# Mutating an antibody Fv against a bacterial acylphosphatase

The most distinctive residue at this site on bacterial acylphosphatase is a tryptophan, whose broad ring sits on a β-strand among charged and hydrophobic neighbours. The binder is an antibody Fv with a heavy chain (HC) and a light chain (LC). All structures and binding outcomes here come from computation, and none is a measurement.

Target: MKAFFARVEGRVQGVGFRYSCLQKARALGLVGWVRNTPDGAVEVYAEGPEAALEELARWLHKGPLYAQVLNVEIRPMQPTATHHEFRIAY

Starting Fv: VH: QVQLVQSGAEVKKPGASVKVSCKASGYTNDLLATHWVRQAPGQGLEWMGRIIFYTGNTKYAPRLQDRVTMTRDTSTSTVYMELSSLRSEDTAVYYCARTDSVDKYYWGQGTTVTVSS VL: DVVMTQSPLSLPVTLGQPASISCKSSQSVTNFMGLIFLNWFQQRPGQSPRRLIYEGSNRSSGVPDRFSGSGSGTDFTLKISRVEAEDVGVYYCMQDFQYPYTFGQGTRLEIK

Structure prediction before any mutation:
Amino acid sequence: MKAFFARVEGRVQGVGFRYSCLQKARALGLVGWVRNTPDGAVEVYAEGPEAALEELARWLHKGPLYAQVLNVEIRPMQPTATHHEFRIAY
Amino acid sequence: QVQLVQSGAEVKKPGASVKVSCKASGYTNDLLATHWVRQAPGQGLEWMGRIIFYTGNTKYAPRLQDRVTMTRDTSTSTVYMELSSLRSEDTAVYYCARTDSVDKYYWGQGTTVTVSS
Amino acid sequence: DVVMTQSPLSLPVTLGQPASISCKSSQSVTNFMGLIFLNWFQQRPGQSPRRLIYEGSNRSSGVPDRFSGSGSGTDFTLKISRVEAEDVGVYYCMQDFQYPYTFGQGTRLEIK
């Protein structure tokens, strides 16, 4: 069990990023959350197997079709083991 | 494990540039940032910026953004920090640092840069 | 910029006694989801820094359990339950909540 926190910058809000991230994370069996920030970024917290986390992290650099991802910063985190699903947080 | 090895000490005149290298040995996660931190003699730590190895994307401290450039070479697992228009107050030990997991945080051995007229 | 203020800046301690170092940030370094972006580093004389504590309270690998971190929001504390001779050095808090990342001024721990 591993975890990360990621911040995604660029044209990443209003382009279906959160919903695409949700679908991708669930397909990978990951738990955690994704949210928009007030300053225009997307933040992601994910827990699960290291290989699944690495695949989500690489996908975050691309995003959905109309996203323009300019930066992805990833920080390893201690998993809390309190999440049972992947959800959109507000 | 991962080891970060930096280039050797440099003595420079004011107005010159310096380029310090930081080579990683062992497996590293290329999605994670490499940071540069400097320490003037007898002073505290100052974060200069970071580069993400996978993309080459950078963020710089605003105080230094006009003079600092960070690059990487994917074929040699090496990152570089270049500081231009050197001043005497840039005399410091320059460190690279990175984490590959929550359990491990690696620092290079430091590179002393002396700027003297 | 987030200003990190440490106190005390100089901390003489008797061997075997506890030590406590405060770090205050000019704004919260805990996000609204409860993630804490506060780290503690130790720098022994003549050495590179090493991380002691991440996420406010988690010890990095190989850090003795006499080191503990606590706090949230803007107020953080590093404690050493029993100071040993090898603990001599400078201790820095650092926030990685937002750019630029910033360190406290450092606390020099010395044995009386």

Numbering runs sequentially along each chain and follows no antibody scheme. In the starting model, both chains meet the target stretch from L70 to Q78. The HC also reaches helix residues R58 and H61 of the target, while the LC covers target F5, W33 and R35. Each mutant is built on, and compared with, the best design so far, called the incumbent.

## HC L32G

If HC L32G is tested, it should come out far behind the incumbent. This CDR-H1 leucine rests against target I74 and P76, and with glycine the model cannot place the Fv reliably. Removing the side chain probably leaves that hydrophobic patch uncovered and may loosen the loop. The leucine stays.

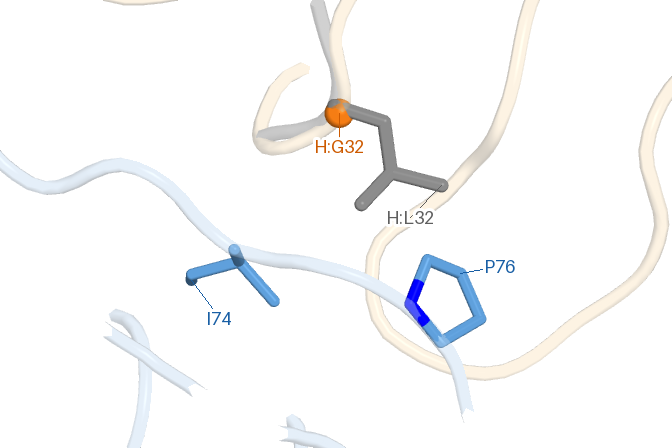
HC L32G beside target I74 and P76, with the old side chain in gray, the new residue in orange and the target in blue. Throughout, dashed lines are the polar contacts of just the one model drawn; the text goes by what most predictions agree on, which may be fewer bonds.

## LC N31L

Against the target, the LC N31L mutant is predicted to perform far worse than the incumbent. The CDR-L1 asparagine only grazes target F5, and the mutant yields no trustworthy complex. So faint a contact doesn't explain the drop, though a small polar residue may help shape the loop. The asparagine is kept.

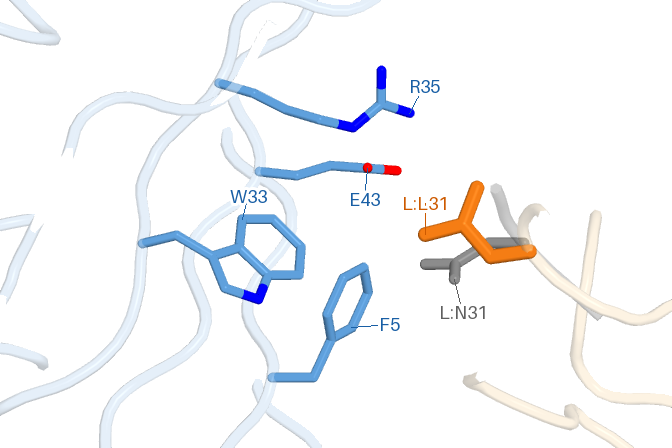
LC N31L laid onto the incumbent's pose, near target F5, W33, R35 and E43.

## HC D30A, HC K59N and LC E55T

Together, HC D30A, HC K59N and LC E55T leave predicted affinity about where it was. The alanine gives up a salt bridge to target R58, and neighbouring HC L31 loses that arginine too. HC position 59 loses only a glancing contact with target E9.

In CDR-L2, LC E55 lies against target M77 and hydrogen-bonds to the backbone of target Q78, whereas threonine just brushes M77. New packing between HC V102 and target Q78 may offset these losses. The incumbent stands.

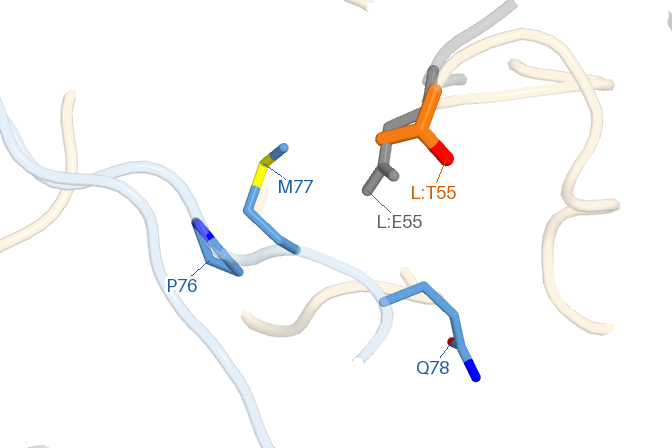
LC E55T beside target P76, M77 and Q78.

## LC M33W

If LC M33W is tested, it should trail the incumbent by a wide margin. The CDR-L1 methionine lies against the target's own W33, and the mutant has no dependable binding mode. A flexible chain can adapt to that ring, while a second rigid indole is probably too bulky. The mutation is dropped.

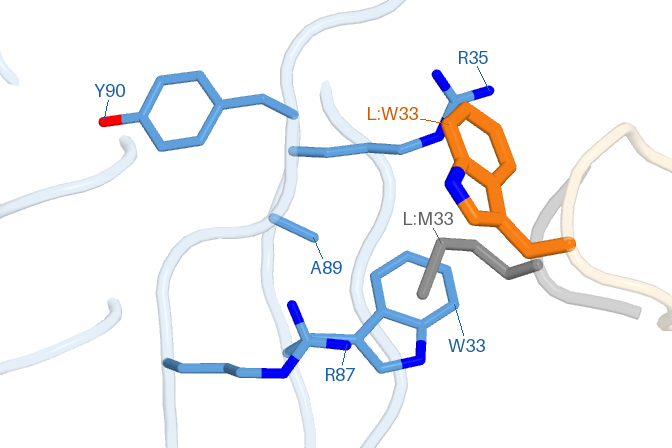
LC M33W laid onto the incumbent's pose, near target W33, R35, R87 and A89.

## LC F32P, M33E and Y99K

The mutant combining LC F32P, M33E and Y99K is predicted to perform far better than the incumbent. Proline keeps the phenylalanine's contact with target R35. Glutamate still leans on target W33 and adds a salt bridge to target R87. In CDR-L3, lysine replaces the tyrosine's hydrogen bond and packing at target E73 with a salt bridge, although it sits near the like charge of target R75.

Elsewhere, HC I52 gains contact with target E73, HC N57 hydrogen-bonds to target N71, and LC L35 reaches target W33. Better charge pairing is a plausible reason, but no mutation can be credited alone. All three carry forward.

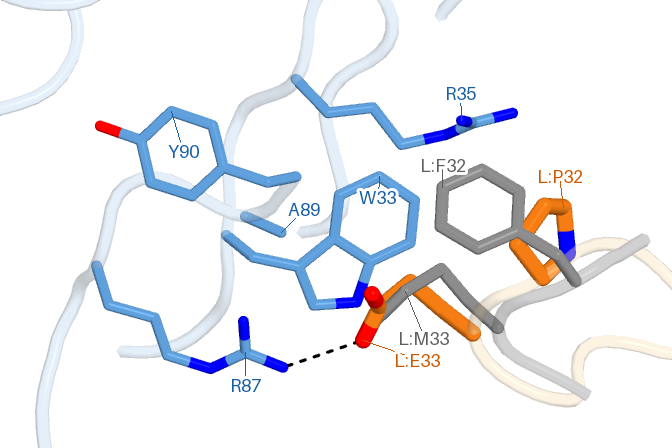
LC M33E and F32P beside target W33, R35, R87 and A89.

## HC I52M and T99I

The HC I52M and T99I mutations severely compromise predicted affinity. Position 52 in CDR-H2 still touches target E73, and position 99 in CDR-H3 still touches target P76. However, HC D30 loses its salt bridge to target R58, and LC L35 leaves target W33. That bridge was lost harmlessly in the mutant containing HC D30A, so a broader shift in fit seems the likelier cause. Neither mutation is kept.

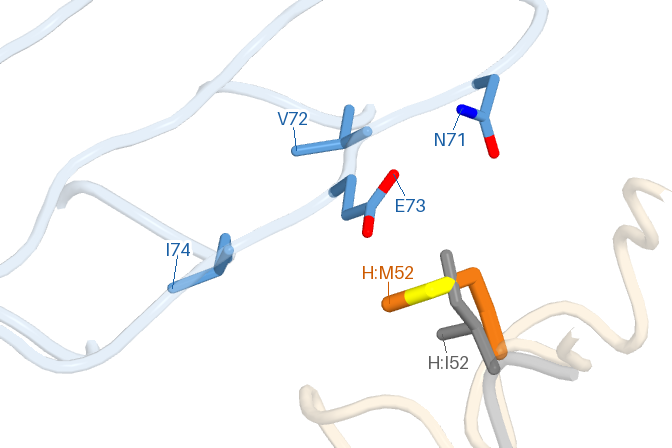
HC I52M beside target N71, V72, E73 and I74.

## HC K59N, LC F37Y and LC E55M

If HC K59N, LC F37Y and LC E55M are tested together, they should land far behind the incumbent. HC position 59 has no stable contact either way, and LC Y37 covers target F5 and R75 as phenylalanine does. LC M55 stays against target M77 but cannot make the glutamate's hydrogen bond to the Q78 backbone.

The contacts of HC I52 with target E73, HC N57 with target N71 and LC L35 with target Y45 also disappear. The LC mutations are the likelier culprits, though they can't be separated. The incumbent is unchanged.

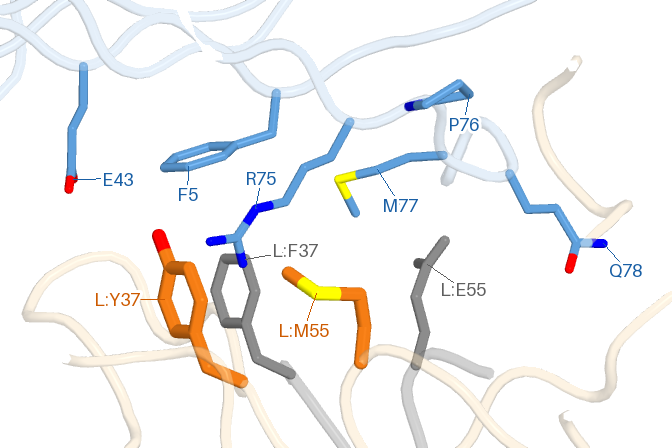
LC F37Y and E55M beside target F5, R75, M77 and Q78.

## LC N58Y

Against the target, the LC N58Y mutant is expected to outperform the incumbent. Both residues at this CDR-L2 position touch target Q78, but an aromatic ring probably gives the glutamine a broader surface to lie on. Meanwhile, HC N57 trades its hydrogen bond to target N71 for packing, and LC D96 loses its packing against target R75. The tyrosine carries forward.

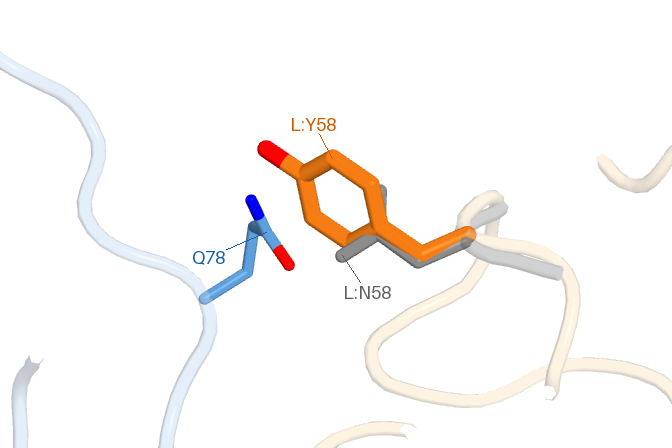
LC N58Y beside target Q78.

## HC L32R, LC D96Y and LC F97L

The HC L32R, LC D96Y and LC F97L mutations sharply reduce predicted affinity, and no convincing complex emerges. Arginine brings a charge to where leucine covers hydrophobic target I74 and P76. Tyrosine replaces a CDR-L3 aspartate that holds target R75 by a salt bridge and a backbone hydrogen bond. Either change could be costly, while LC F97 only skims that arginine. All three are discarded.

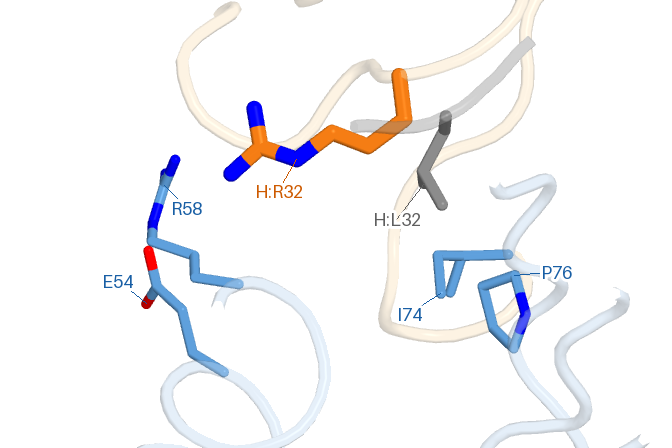
HC L32R laid onto the incumbent's pose, near target E54, R58, I74 and P76.

## LC F37V and D96W

If LC F37V and D96W are tested, the pair should fall far short of the incumbent. The mutant's placement is too uncertain to read new contacts from. Valine removes the ring lying against target F5 and R75, and tryptophan removes the charge paired with R75. Disturbing that arginine's packing and charge partner together is probably too much. Neither mutation is kept.

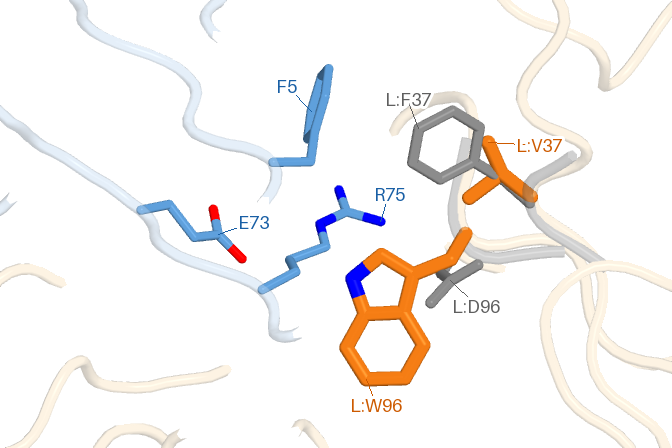
LC D96W and F37V laid onto the incumbent's pose, near target F5, E73 and R75.

## HC D100F and LC E33M

The mutant with HC D100F and LC E33M is predicted to perform better than the incumbent. Restoring methionine sacrifices the salt bridge to target R87, keeps contact with target W33 and A89, and adds target R35. LC E55 also gains packing against target Q78.

HC position 100 in CDR-H3 has no lasting target contact as either residue, so any contribution is presumably indirect. The credit can't be divided, but the R87 bridge appears dispensable. Both mutations carry forward.

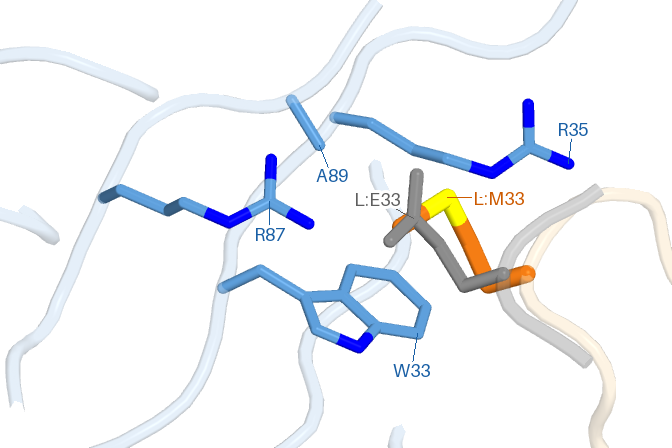
LC E33M beside target W33, R35, R87 and A89.

## HC T55S and LC Q98K

The HC T55S and LC Q98K mutations leave predicted affinity essentially unchanged. Threonine and serine in CDR-H2 both just graze target H61, and LC position 98 in CDR-L3 has no consistent partner before or after. Both positions seem peripheral, and the incumbent stays.

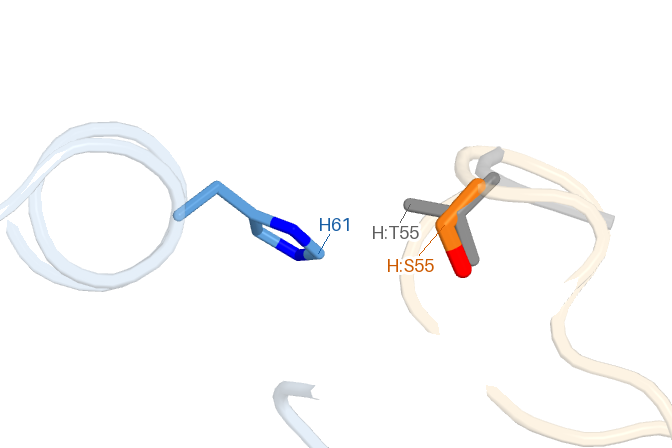
HC T55S beside target H61.

## HC D30G

If HC D30G is tested, it should come out level with the incumbent. Glycine loses the salt bridge to target R58, and HC L31 loses its contact there too, just as in the mutant containing HC D30A. The bridge may be worth little because water solvates the separated charges about as well. With no gain, the aspartate stays.

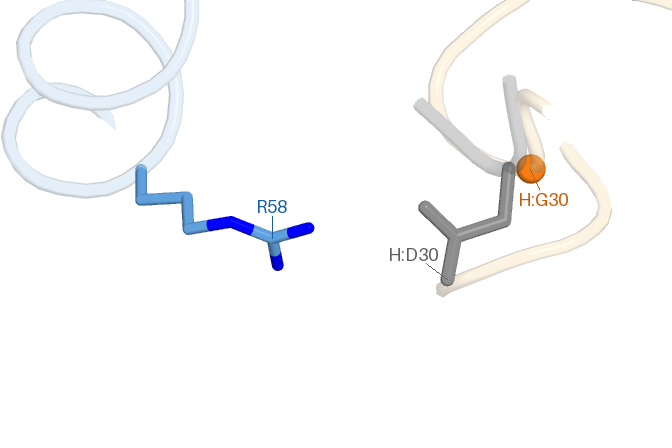
HC D30G beside target R58.

## LC E55L

Against the target, the LC E55L mutant is predicted to do far worse than the incumbent. Leucine retains contact with target M77 but loses both the packing and the backbone hydrogen bond at target Q78. LC L35 also slips off target Y45.

The hydrogen bond can't be the whole story, since the mutant containing LC E55T lost it and held level. Larger nonpolar residues such as leucine and methionine may suit this polar spot less than a small polar one does. The glutamate stays.

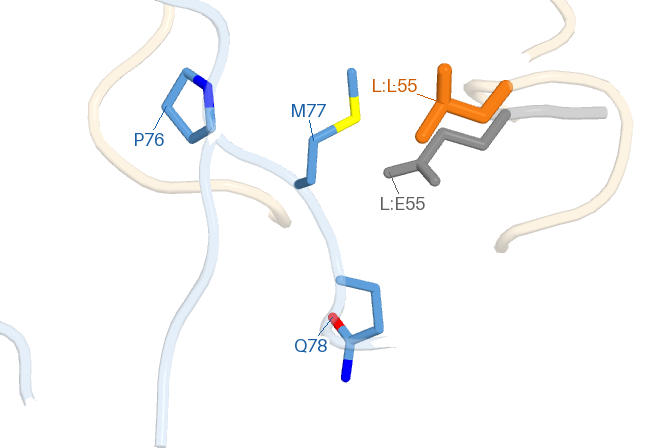
LC E55L beside target P76, M77 and Q78.

## LC P32E and F37Y

The LC P32E and F37Y mutations compromise predicted affinity. Glutamate turns the proline's packing against target R35 into a salt bridge, but LC M33 loses target R35 and A89. Tyrosine keeps target R75 and loses target F5.

LC D96 gains packing against target R75, and LC K99 no longer sits close to that charge. The lost CDR-L1 packing seems to outweigh these gains, although neither mutation is isolated. Both are dropped.

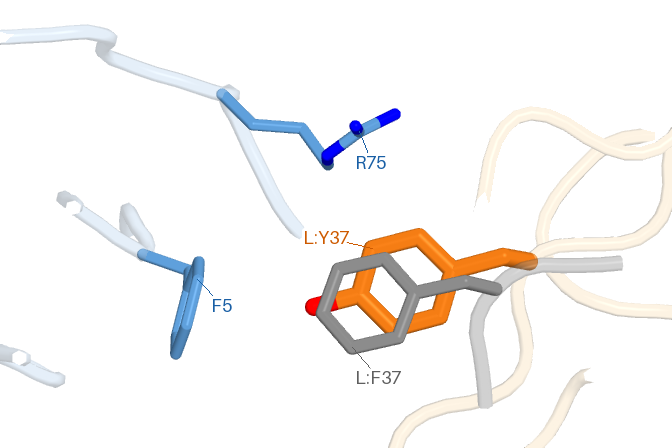
LC F37Y beside target F5 and R75.

## HC L32W, S101T and V102L

If HC L32W, S101T and V102L are tested together, they should rank far below the incumbent. Tryptophan adds target R75 to the leucine's I74 and P76. In CDR-H3, HC L102 adds target Q78 to the valine's P76 and M77, while HC T101 loses the serine's faint touch on target P76. LC E55 loses its packing against target Q78. The larger side chains reach further but probably crowd a snug region, and none is kept.

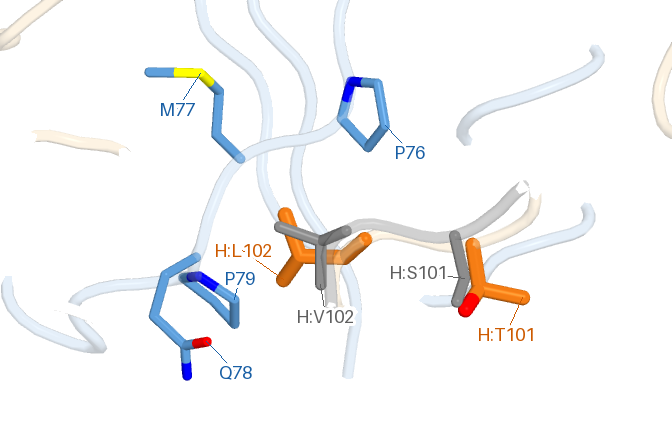
HC V102L and S101T beside target P76, M77, Q78 and P79.

## What this target wants from a binder

The best design overall is the start plus HC D100F and LC F32P, N58Y and Y99K. It is predicted to bind far better than the start, and its interface is modelled with confidence.

Final Fv: VH: QVQLVQSGAEVKKPGASVKVSCKASGYTNDLLATHWVRQAPGQGLEWMGRIIFYTGNTKYAPRLQDRVTMTRDTSTSTVYMELSSLRSEDTAVYYCARTFSVDKYYWGQGTTVTVSS VL: DVVMTQSPLSLPVTLGQPASISCKSSQSVTNPMGLIFLNWFQQRPGQSPRRLIYEGSYRSSGVPDRFSGSGSGTDFTLKISRVEAEDVGVYYCMQDFQKPYTFGQGTRLEIK

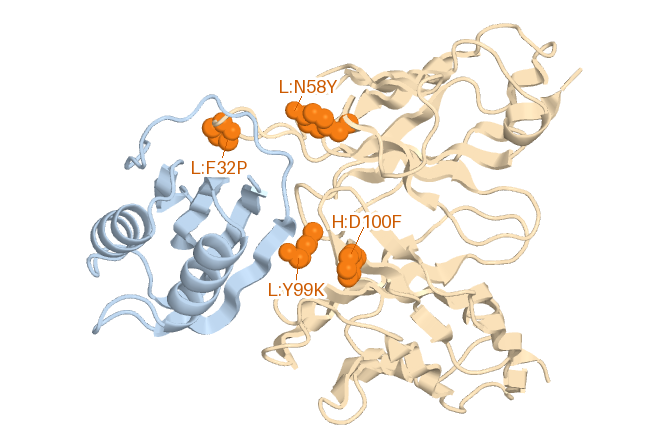
The final complex, with the target in pale blue, the Fv in pale orange and side chains that differ from the start as orange spheres.

The predictions favor complementary charges along the target's strand. HC R50 and LC K99 pair with target E73, LC D96 pairs with target R75, and LC Y101 hydrogen-bonds to both target residues. Beside them, target I74, P76 and M77 suit moderately sized side chains, namely HC L32, T99 and V102. Target Q78 is best served by glutamate at LC 55 and tyrosine at LC 58.

Over target F5, W33 and R35, the favored CDR-L1 combines a polar LC N31 with nonpolar P32, M33, L35 and F37, although glutamate is also tolerated at LC 33. Salt bridges to target R58 and R87 look optional.

The clearest things to avoid, each modelled alone, are glycine at HC 32, leucine at LC 31 or 55, and tryptophan at LC 33. Combined mutants also argue, less directly, against replacing LC F37 or D96 and against adding bulk or charge to the side chains that cover target P76.